The target is a peptidoglycan amidohydrolase family protein from an uncultured Enterococcus species.

Target sequence: MISMDTAIDYMYGLRVKNIRYSMDYSRTGADGTGDCSGTVYAALRKAGASDAGSVVNTDSMHDWLVKNGFRLIAHNKEWTAKRGDIVIFGEKGKSGGVAGHVVIFISNTQIIHCTWKSDSVNGVFIENEVTACPYSMGWYVYRLNQTPSSSQPKVSAQ

Starting minibinder: DELRREYIEELREYREKNSINGLFFVLQQMFIKGFTVEDIEEMLVEAGFTEEEREKVEKYLRN

Predicted complex (target, then binder):
């Protein structure tokens, strides 16, 4: 039901639009600004996820993902990463705002996320998970509960 | 100690620049390094943040 390819395409769209990082405005990218969880929320809404009633943050996203068919497949444990995995960083219950972060894996080594690190790293970026992901904050891996389909990754060779 | 002082200097720098995103970045780095909300609140005082500035930041520390 939810399409992670559609969600990732939404994130690419935000990247092409060169949105700016902000926690204060739409948070979704719709007004040219967004943050880590607001952009992921909007991407999933475009992909078929239910309306949460508000733009969720990294702490409230856990329950919303489960409601939308995601399963927690790892918590503070190594896992075999896969395109479409959503990883929330920060201790559940204590991780809203600057205390948390969230990314979408686009391959087993690369993530896409909305972030700010400097004047030149501001907005939506594709980065290597080893260097970009703040695993020391603790992490939760969510994967869509999906039956096998013809979604064989033919583009992973590039 | 030394790391604490380095973050206090960075907090001062981003405060002087009026860089809200730079401030958020430093705050997140402090969480990554294991500083608690209580530690961060004390360090904001040491960095010269006014009560009004700290109240504004507080909502981004706790949701």
């Amino acid at each position: 039901m939810i399409s992670m390819d559609t969600a990732i395409d939404y994130m690419y769209g935000l990247r092409v639009k060169n949105i700016r990082y902000s926690m204060d405005y739409s948070r979704t990218g719709a007004d040219g600004t967004g943050d880590c969880s607001g952009t992921v929320y909007a991407a999933l809404r475009k992909a078929g996820a239910s309306d949460a009633g508000s733009v969720v943050n990294t702490d409230s996203m856990h329950d919303w993902l489960v409601k939308n068919g995601f399963r927690l497949i790892a918590h503070n444990k190594e896992w075999t990463a896969k395109r479409g995995d959503i990883v929330i960083f920060g201790e559940k219950g204590k991780s809203g705002g600057v205390a948390g972060h969230v990314v979408i894996f686009i391959s087993n080594t690369q993530i896409i996320h909305c972030t700010w690190k400097s004047d030149s790293v501001n907005g939506v970026f594709i980065e290597n998970e080893v260097t970009a992901c703040p695993y020391s904050m603790g992490w939760y891996v969510y994967r869509l509960n999906q039956t096998p389909s013809s979604s064989q990754p033919k583009v992973s060779a590039q | 100690d030394e790391l604490r002082r380095e973050y206090i200097e960075e907090l001062r720098e981003y405060r002087e620049k009026n860089s809200i995103n730079g401030l958020f970045f430093v705050l997140q780095q402090m969480f990554i390094k294991g500083f608690t909300v209580e530690d961060i609140e004390e360090m904001l005082v040491e960095a010269g943040f006014t009560e009004e500035e700290r109240e504004k930041v507080e909502k981004y520390l706790r949701n």

Every structure and binding effect described here is a computational prediction, not a measurement.

Q: Is the binder mutant F25->L, L27->I predicted to bind more tightly than the incumbent (the best design so far, here the starting one)?

A: No, less tightly. In helix 2, F25 rests against the target's W116 and K117, and L27 against its V98. The mutant cannot be placed reliably, so its contacts are unknown. Losing the aromatic ring beside W116 may hurt, but the substitutions cannot be separated.

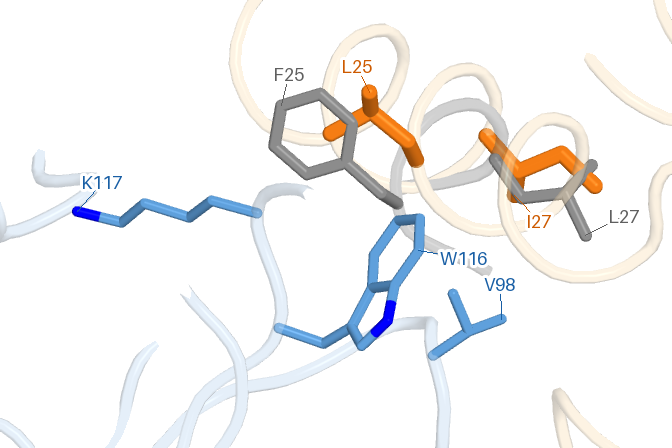
F25->L and L27->I near target V98, W116 and K117, with old side chains gray, new ones orange and target residues blue. These views use one predicted model apiece and draw its polar contacts as dashes; only those that persist from model to model count as bonds in the text.

Q: What happens to predicted binding with N21->D and Y60->W?

A: It likely goes down. Binder N21 hydrogen-bonds to the backbone of target Y21 and touches both that residue and W116. Binder Y60, in helix 4, lies on target M23 and hydrogen-bonds to D24 and the V98 backbone. No dependable pose emerges. Aspartate lacks asparagine's side-chain donor and tryptophan lacks tyrosine's hydroxyl, so either could cost a bond.

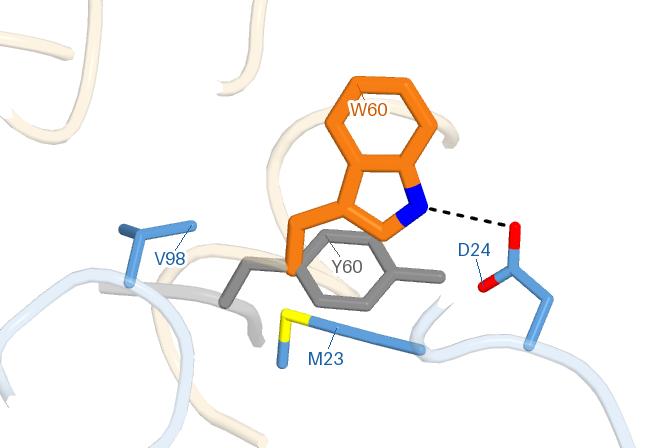
Y60->W with target M23, D24 and V98.

Q: Which way does computed affinity move with F25->M and F31->M?

A: Downward. Flexible chains replace two helix 2 rings, one against target W116 and K117, the other against V98 and A99. Flat, rigid surfaces may suit these patches better, though the mutant's position is too uncertain to tell.

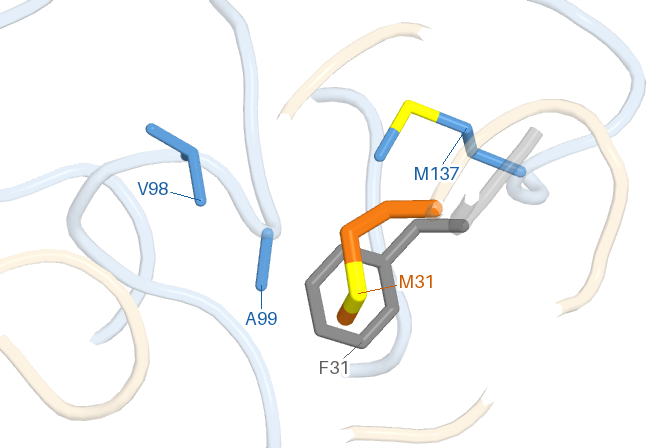
F31->M with target V98, A99 and M137.

Q: Would you expect the I20->K, L27->V mutant to bind less or more avidly than the incumbent?

A: More avidly, in the model. I20 has no lasting contact, whereas K20 forms a salt bridge with target D24. The smaller V27 still meets target V98, and binder Y14, in helix 1, now settles against target W116. The charge pair is a plausible cause, though not isolated. This mutant becomes the incumbent.

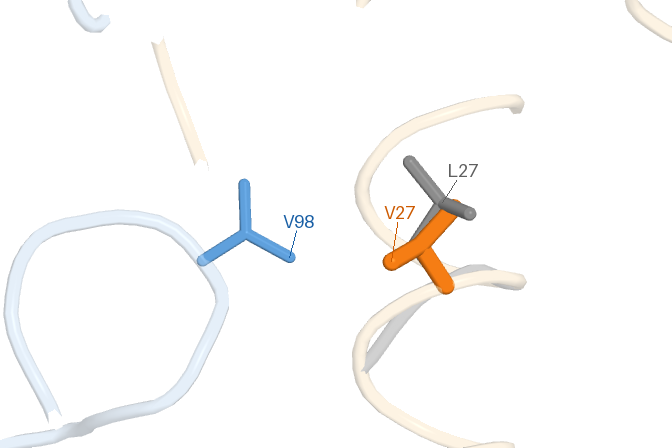
L27->V with target V98.

Q: Do Y14->R, K20->E and F25->L give tighter predicted binding than the incumbent's?

A: No, much weaker. The mutant has no trustworthy pose. Two rings that touch target W116 are gone, and a negative charge replaces the lysine paired with target D24. Repulsion and lost packing could both contribute.

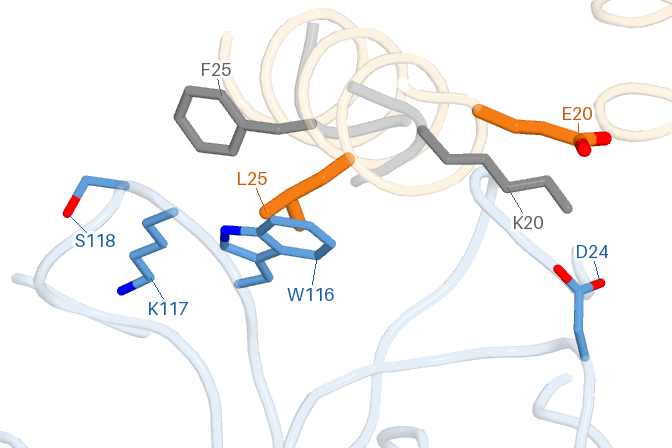
F25->L and K20->E with target D24, W116, K117 and S118.

Q: What does N21->Y do to modelled binding?

A: It likely falls sharply, and the binder can no longer be positioned with confidence. This lone substitution replaces the small amide that bonds to the target's Y21 backbone beside W116. A bulky ring probably neither fits there nor reproduces the bond.

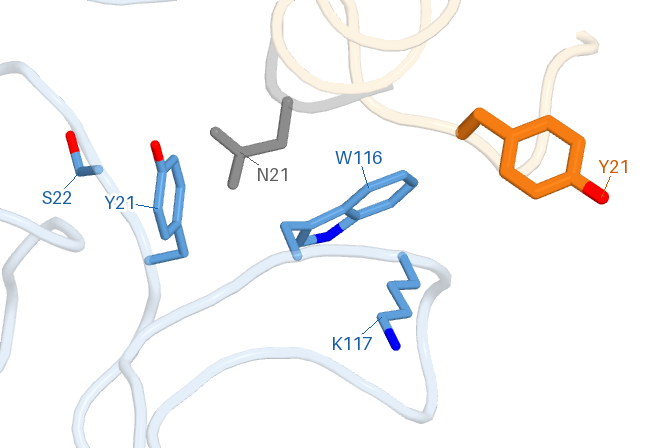
N21->Y, laid onto the earlier design's pose, with target Y21, S22, W116 and K117.

Q: In which direction do G22->E and I32->V shift predicted affinity?

A: Downward. In helix 2, G22 only grazes target W116; E22 leans on it but brings a negative charge near target D119. V32 keeps I32's backbone bond to target S136 and its contact with M137, but loses P134. Binder Y14 also leaves W116. Both repulsion and reduced packing are plausible causes.

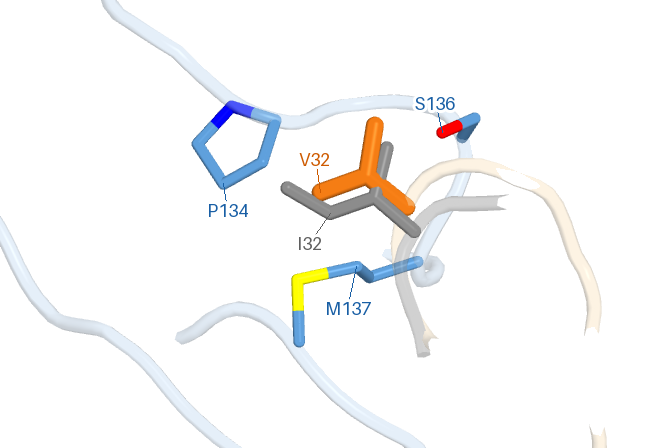
I32->V with target P134, S136 and M137.

Q: Can you tell whether the F25->H, R62->K, N63->I mutant is predicted to bind less or more avidly?

A: More avidly. H25 preserves the ring contact with target W116 and K117 and adds a hydrogen bond to the W116 backbone, which phenylalanine's side chain cannot make. The tail residues, previously brushing target G96 or N57, now each skim N57, G96 and G97. Histidine offers the clearest explanation, although it is not tested alone. All three substitutions carry forward.

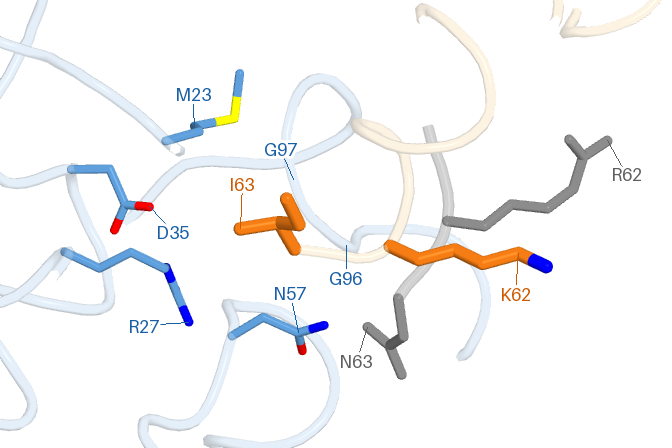
N63->I and R62->K, with the old binder laid onto the new pose, near target M23, R27, D35, N57, G96 and G97.

Q: Is the Y14->W, F24->M, F31->L mutant expected to bind more tightly than the incumbent?

A: No, less tightly. Each position keeps its target partners: W116 for 14, M23 and V98 for 24 in helix 2, and A99 for 31. The contacts do not explain the decline, though side-chain shape may matter.

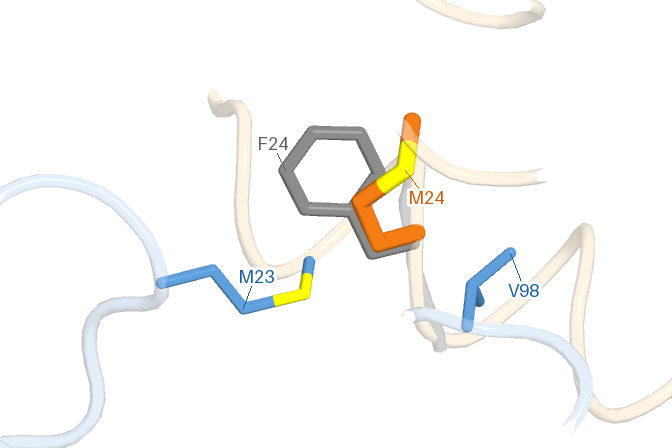
F24->M with target M23 and V98.

Q: What becomes of computed binding with Q28->K?

A: It likely drops steeply. From helix 2, Q28 hydrogen-bonds to the backbone of target V98 and G100. K28 keeps the G100 bond and adds one to H101, but merely rests against V98. A neutral amide, able to both donate and accept, seems to suit this loop far better than a charged donor.

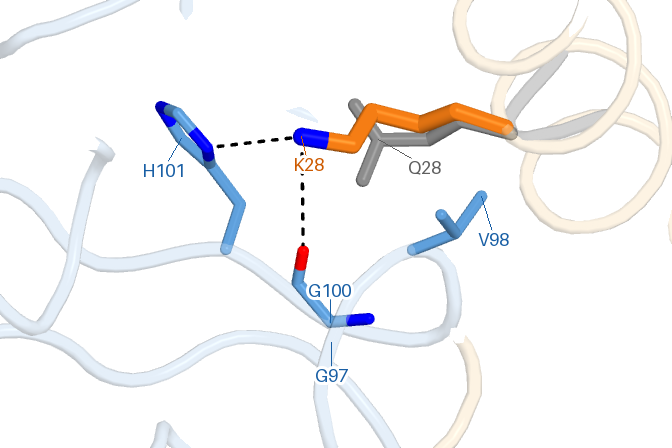
Q28->K with target G97, V98, G100 and H101.

Q: Where does predicted affinity go with E55->R?

A: Upward, and this mutant becomes the incumbent. Neither residue at this helix 4 position touches the target consistently, so contacts do not explain the gain. An effect on overall charge or helix stability is conceivable.

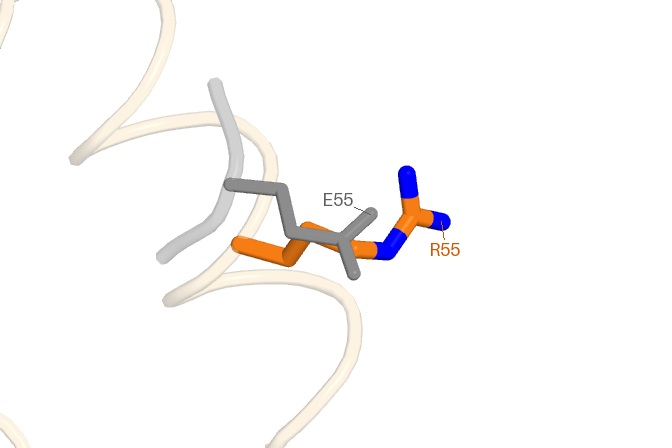
E55->R, with no target residue close enough to draw.

Q: Would you say the G22->E, F31->V, Y60->L mutant binds less or more avidly in the prediction?

A: Far less avidly. E22 again meets target W116 with D119 nearby. V31 trades target V98 for M137 while keeping A99. L60 gives up Y60's packing on target M23 and its current bond to that residue's backbone. It gains a backbone bond to V98, but binder L61 loses its own. Binder Q28 gains packing on V98, while Y14 leaves W116. The new contacts apparently cannot offset the lost rings and possible repulsion.

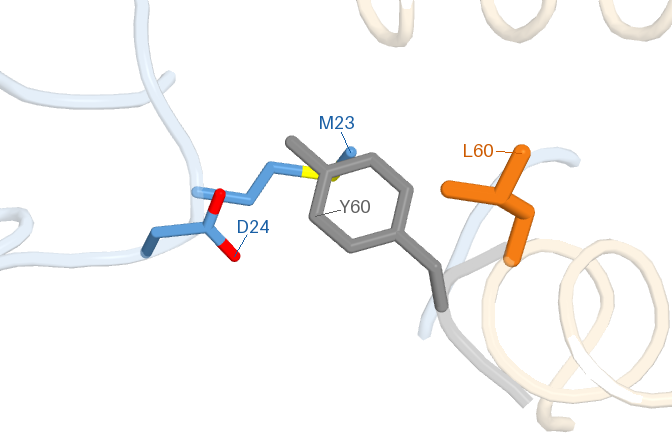
Y60->L with target M23 and D24.

Q: Do Y14->D, H25->Y and L61->M tighten modelled binding?

A: No, they loosen it. D14 loses contact with target W116. Y25 still lies against W116 and K117 but lacks histidine's backbone bond. M61, in helix 4, keeps leucine's packing and backbone bond with target V98. The losses around W116 are the likelier cause.

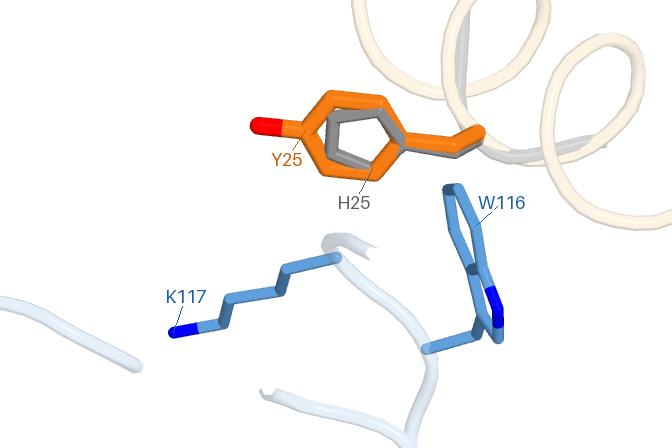
H25->Y with target W116 and K117.

Q: What happens to predicted binding with I32->V alone?

A: It likely goes down. The shorter side chain again keeps target S136 and M137 but loses P134. Elsewhere, binder F24 loses target G97 and F31 loses V98. The backbone bond to V98 passes from binder L61 to Y60, while Y60 gains a bond to target D24 and K62 one to N57. Isoleucine's extra carbon appears to help seat the whole binder.

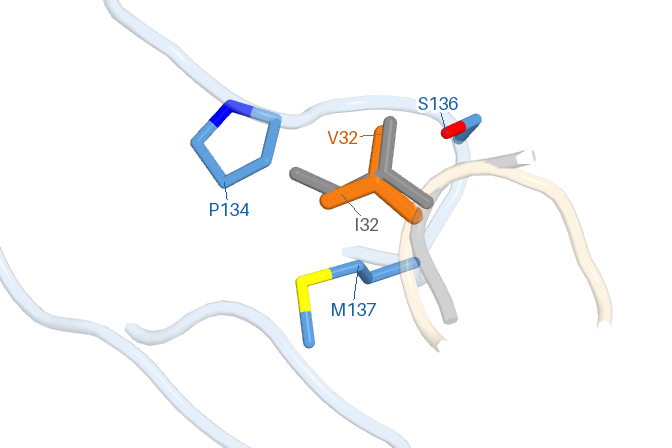
I32->V with target P134, S136 and M137.

Q: Which way is affinity expected to move with N21->H, F24->R and F31->V?

A: Steeply downward, with no credible pose. The substitutions replace the amide bonded to target Y21, put a charge where F24 covers target M23, G97 and V98, and shrink the side chain on V98 and A99. Charge on that nonpolar patch is probably costly, but all three may contribute.

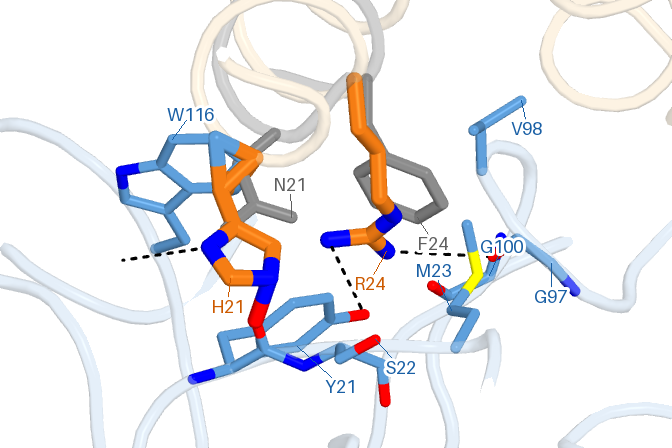
F24->R and N21->H with target Y21, S22, M23, G97, V98, G100 and W116.

Q: Please tell me, is the F24->W mutant predicted to bind less or more avidly than the incumbent?

A: Much less avidly. W24 keeps target M23 and V98 but loses G97, as does binder K62. The V98 backbone bond again shifts from binder L61 to Y60, Y60 bonds to target D24, and I63 reaches target R27. The larger ring seems to disturb a snug fit.

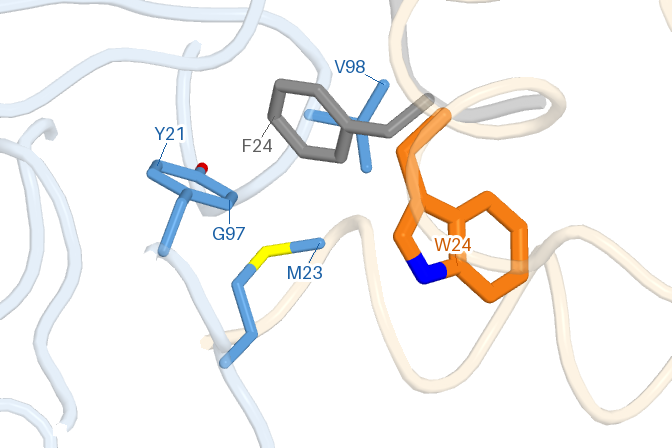
F24->W with target Y21, M23, G97 and V98.

Q: Does the Y14->H, L61->F mutant bind more tightly than the incumbent in the model?

A: No, far less tightly. H14 scarcely reaches target W116, which Y14 rests against. F61 retains both the packing and the backbone bond with target V98. Weaker contact with W116 or extra bulk at 61 could matter, but the contacts do not account for so large a drop.

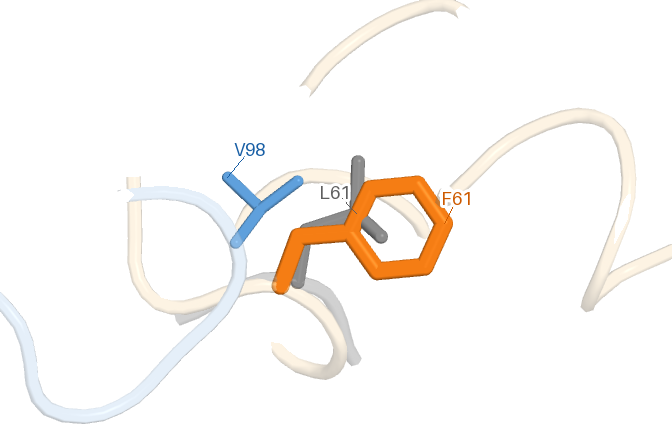
L61->F with target V98.

The best design overall is the E55->R mutant, which also carries I20->K, L27->V, F25->H, R62->K and N63->I. It has a confidently modelled interface and is predicted to bind far better than the start.

Final sequence: DELRREYIEELREYREKNSKNGLFHVVQQMFIKGFTVEDIEEMLVEAGFTEEERRKVEKYLKI

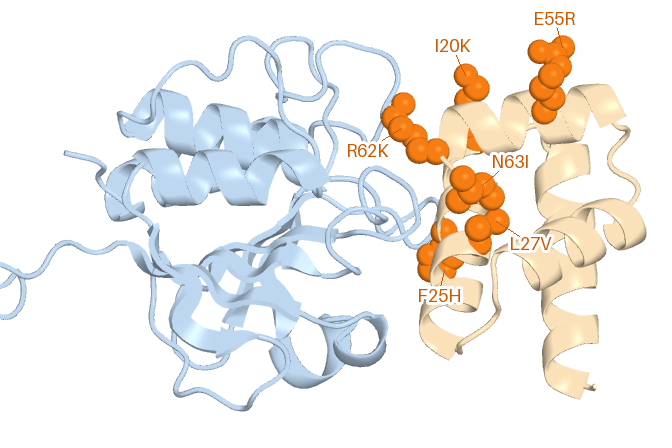
The final complex, with the target pale blue, the binder pale orange and side chains that differ from the start as orange spheres.

The predictions favor an interface carried mainly by helix 2. Single substitutions give the firmest evidence: a small amide at binder 21 for the target's Y21 backbone, phenylalanine at 24 on M23, G97 and V98, glutamine at 28 for the V98 and G100 backbone, and isoleucine at 32 to reach P134. Arginine at 55 is also favored, without an evident contact.

Combined substitutions suggest, less firmly, lysine at 20 opposite target D24, and a hydrogen-bonding histidine at 25 with tyrosine at 14 against W116. They also support keeping nonpolar V27, F31 and L61 around target V98, and Y60 on M23. The predictions argue against extra bulk at 21 or 24, lysine at 28 and a shorter side chain at 32, and more tentatively against acidic residues facing the target's D24 or D119.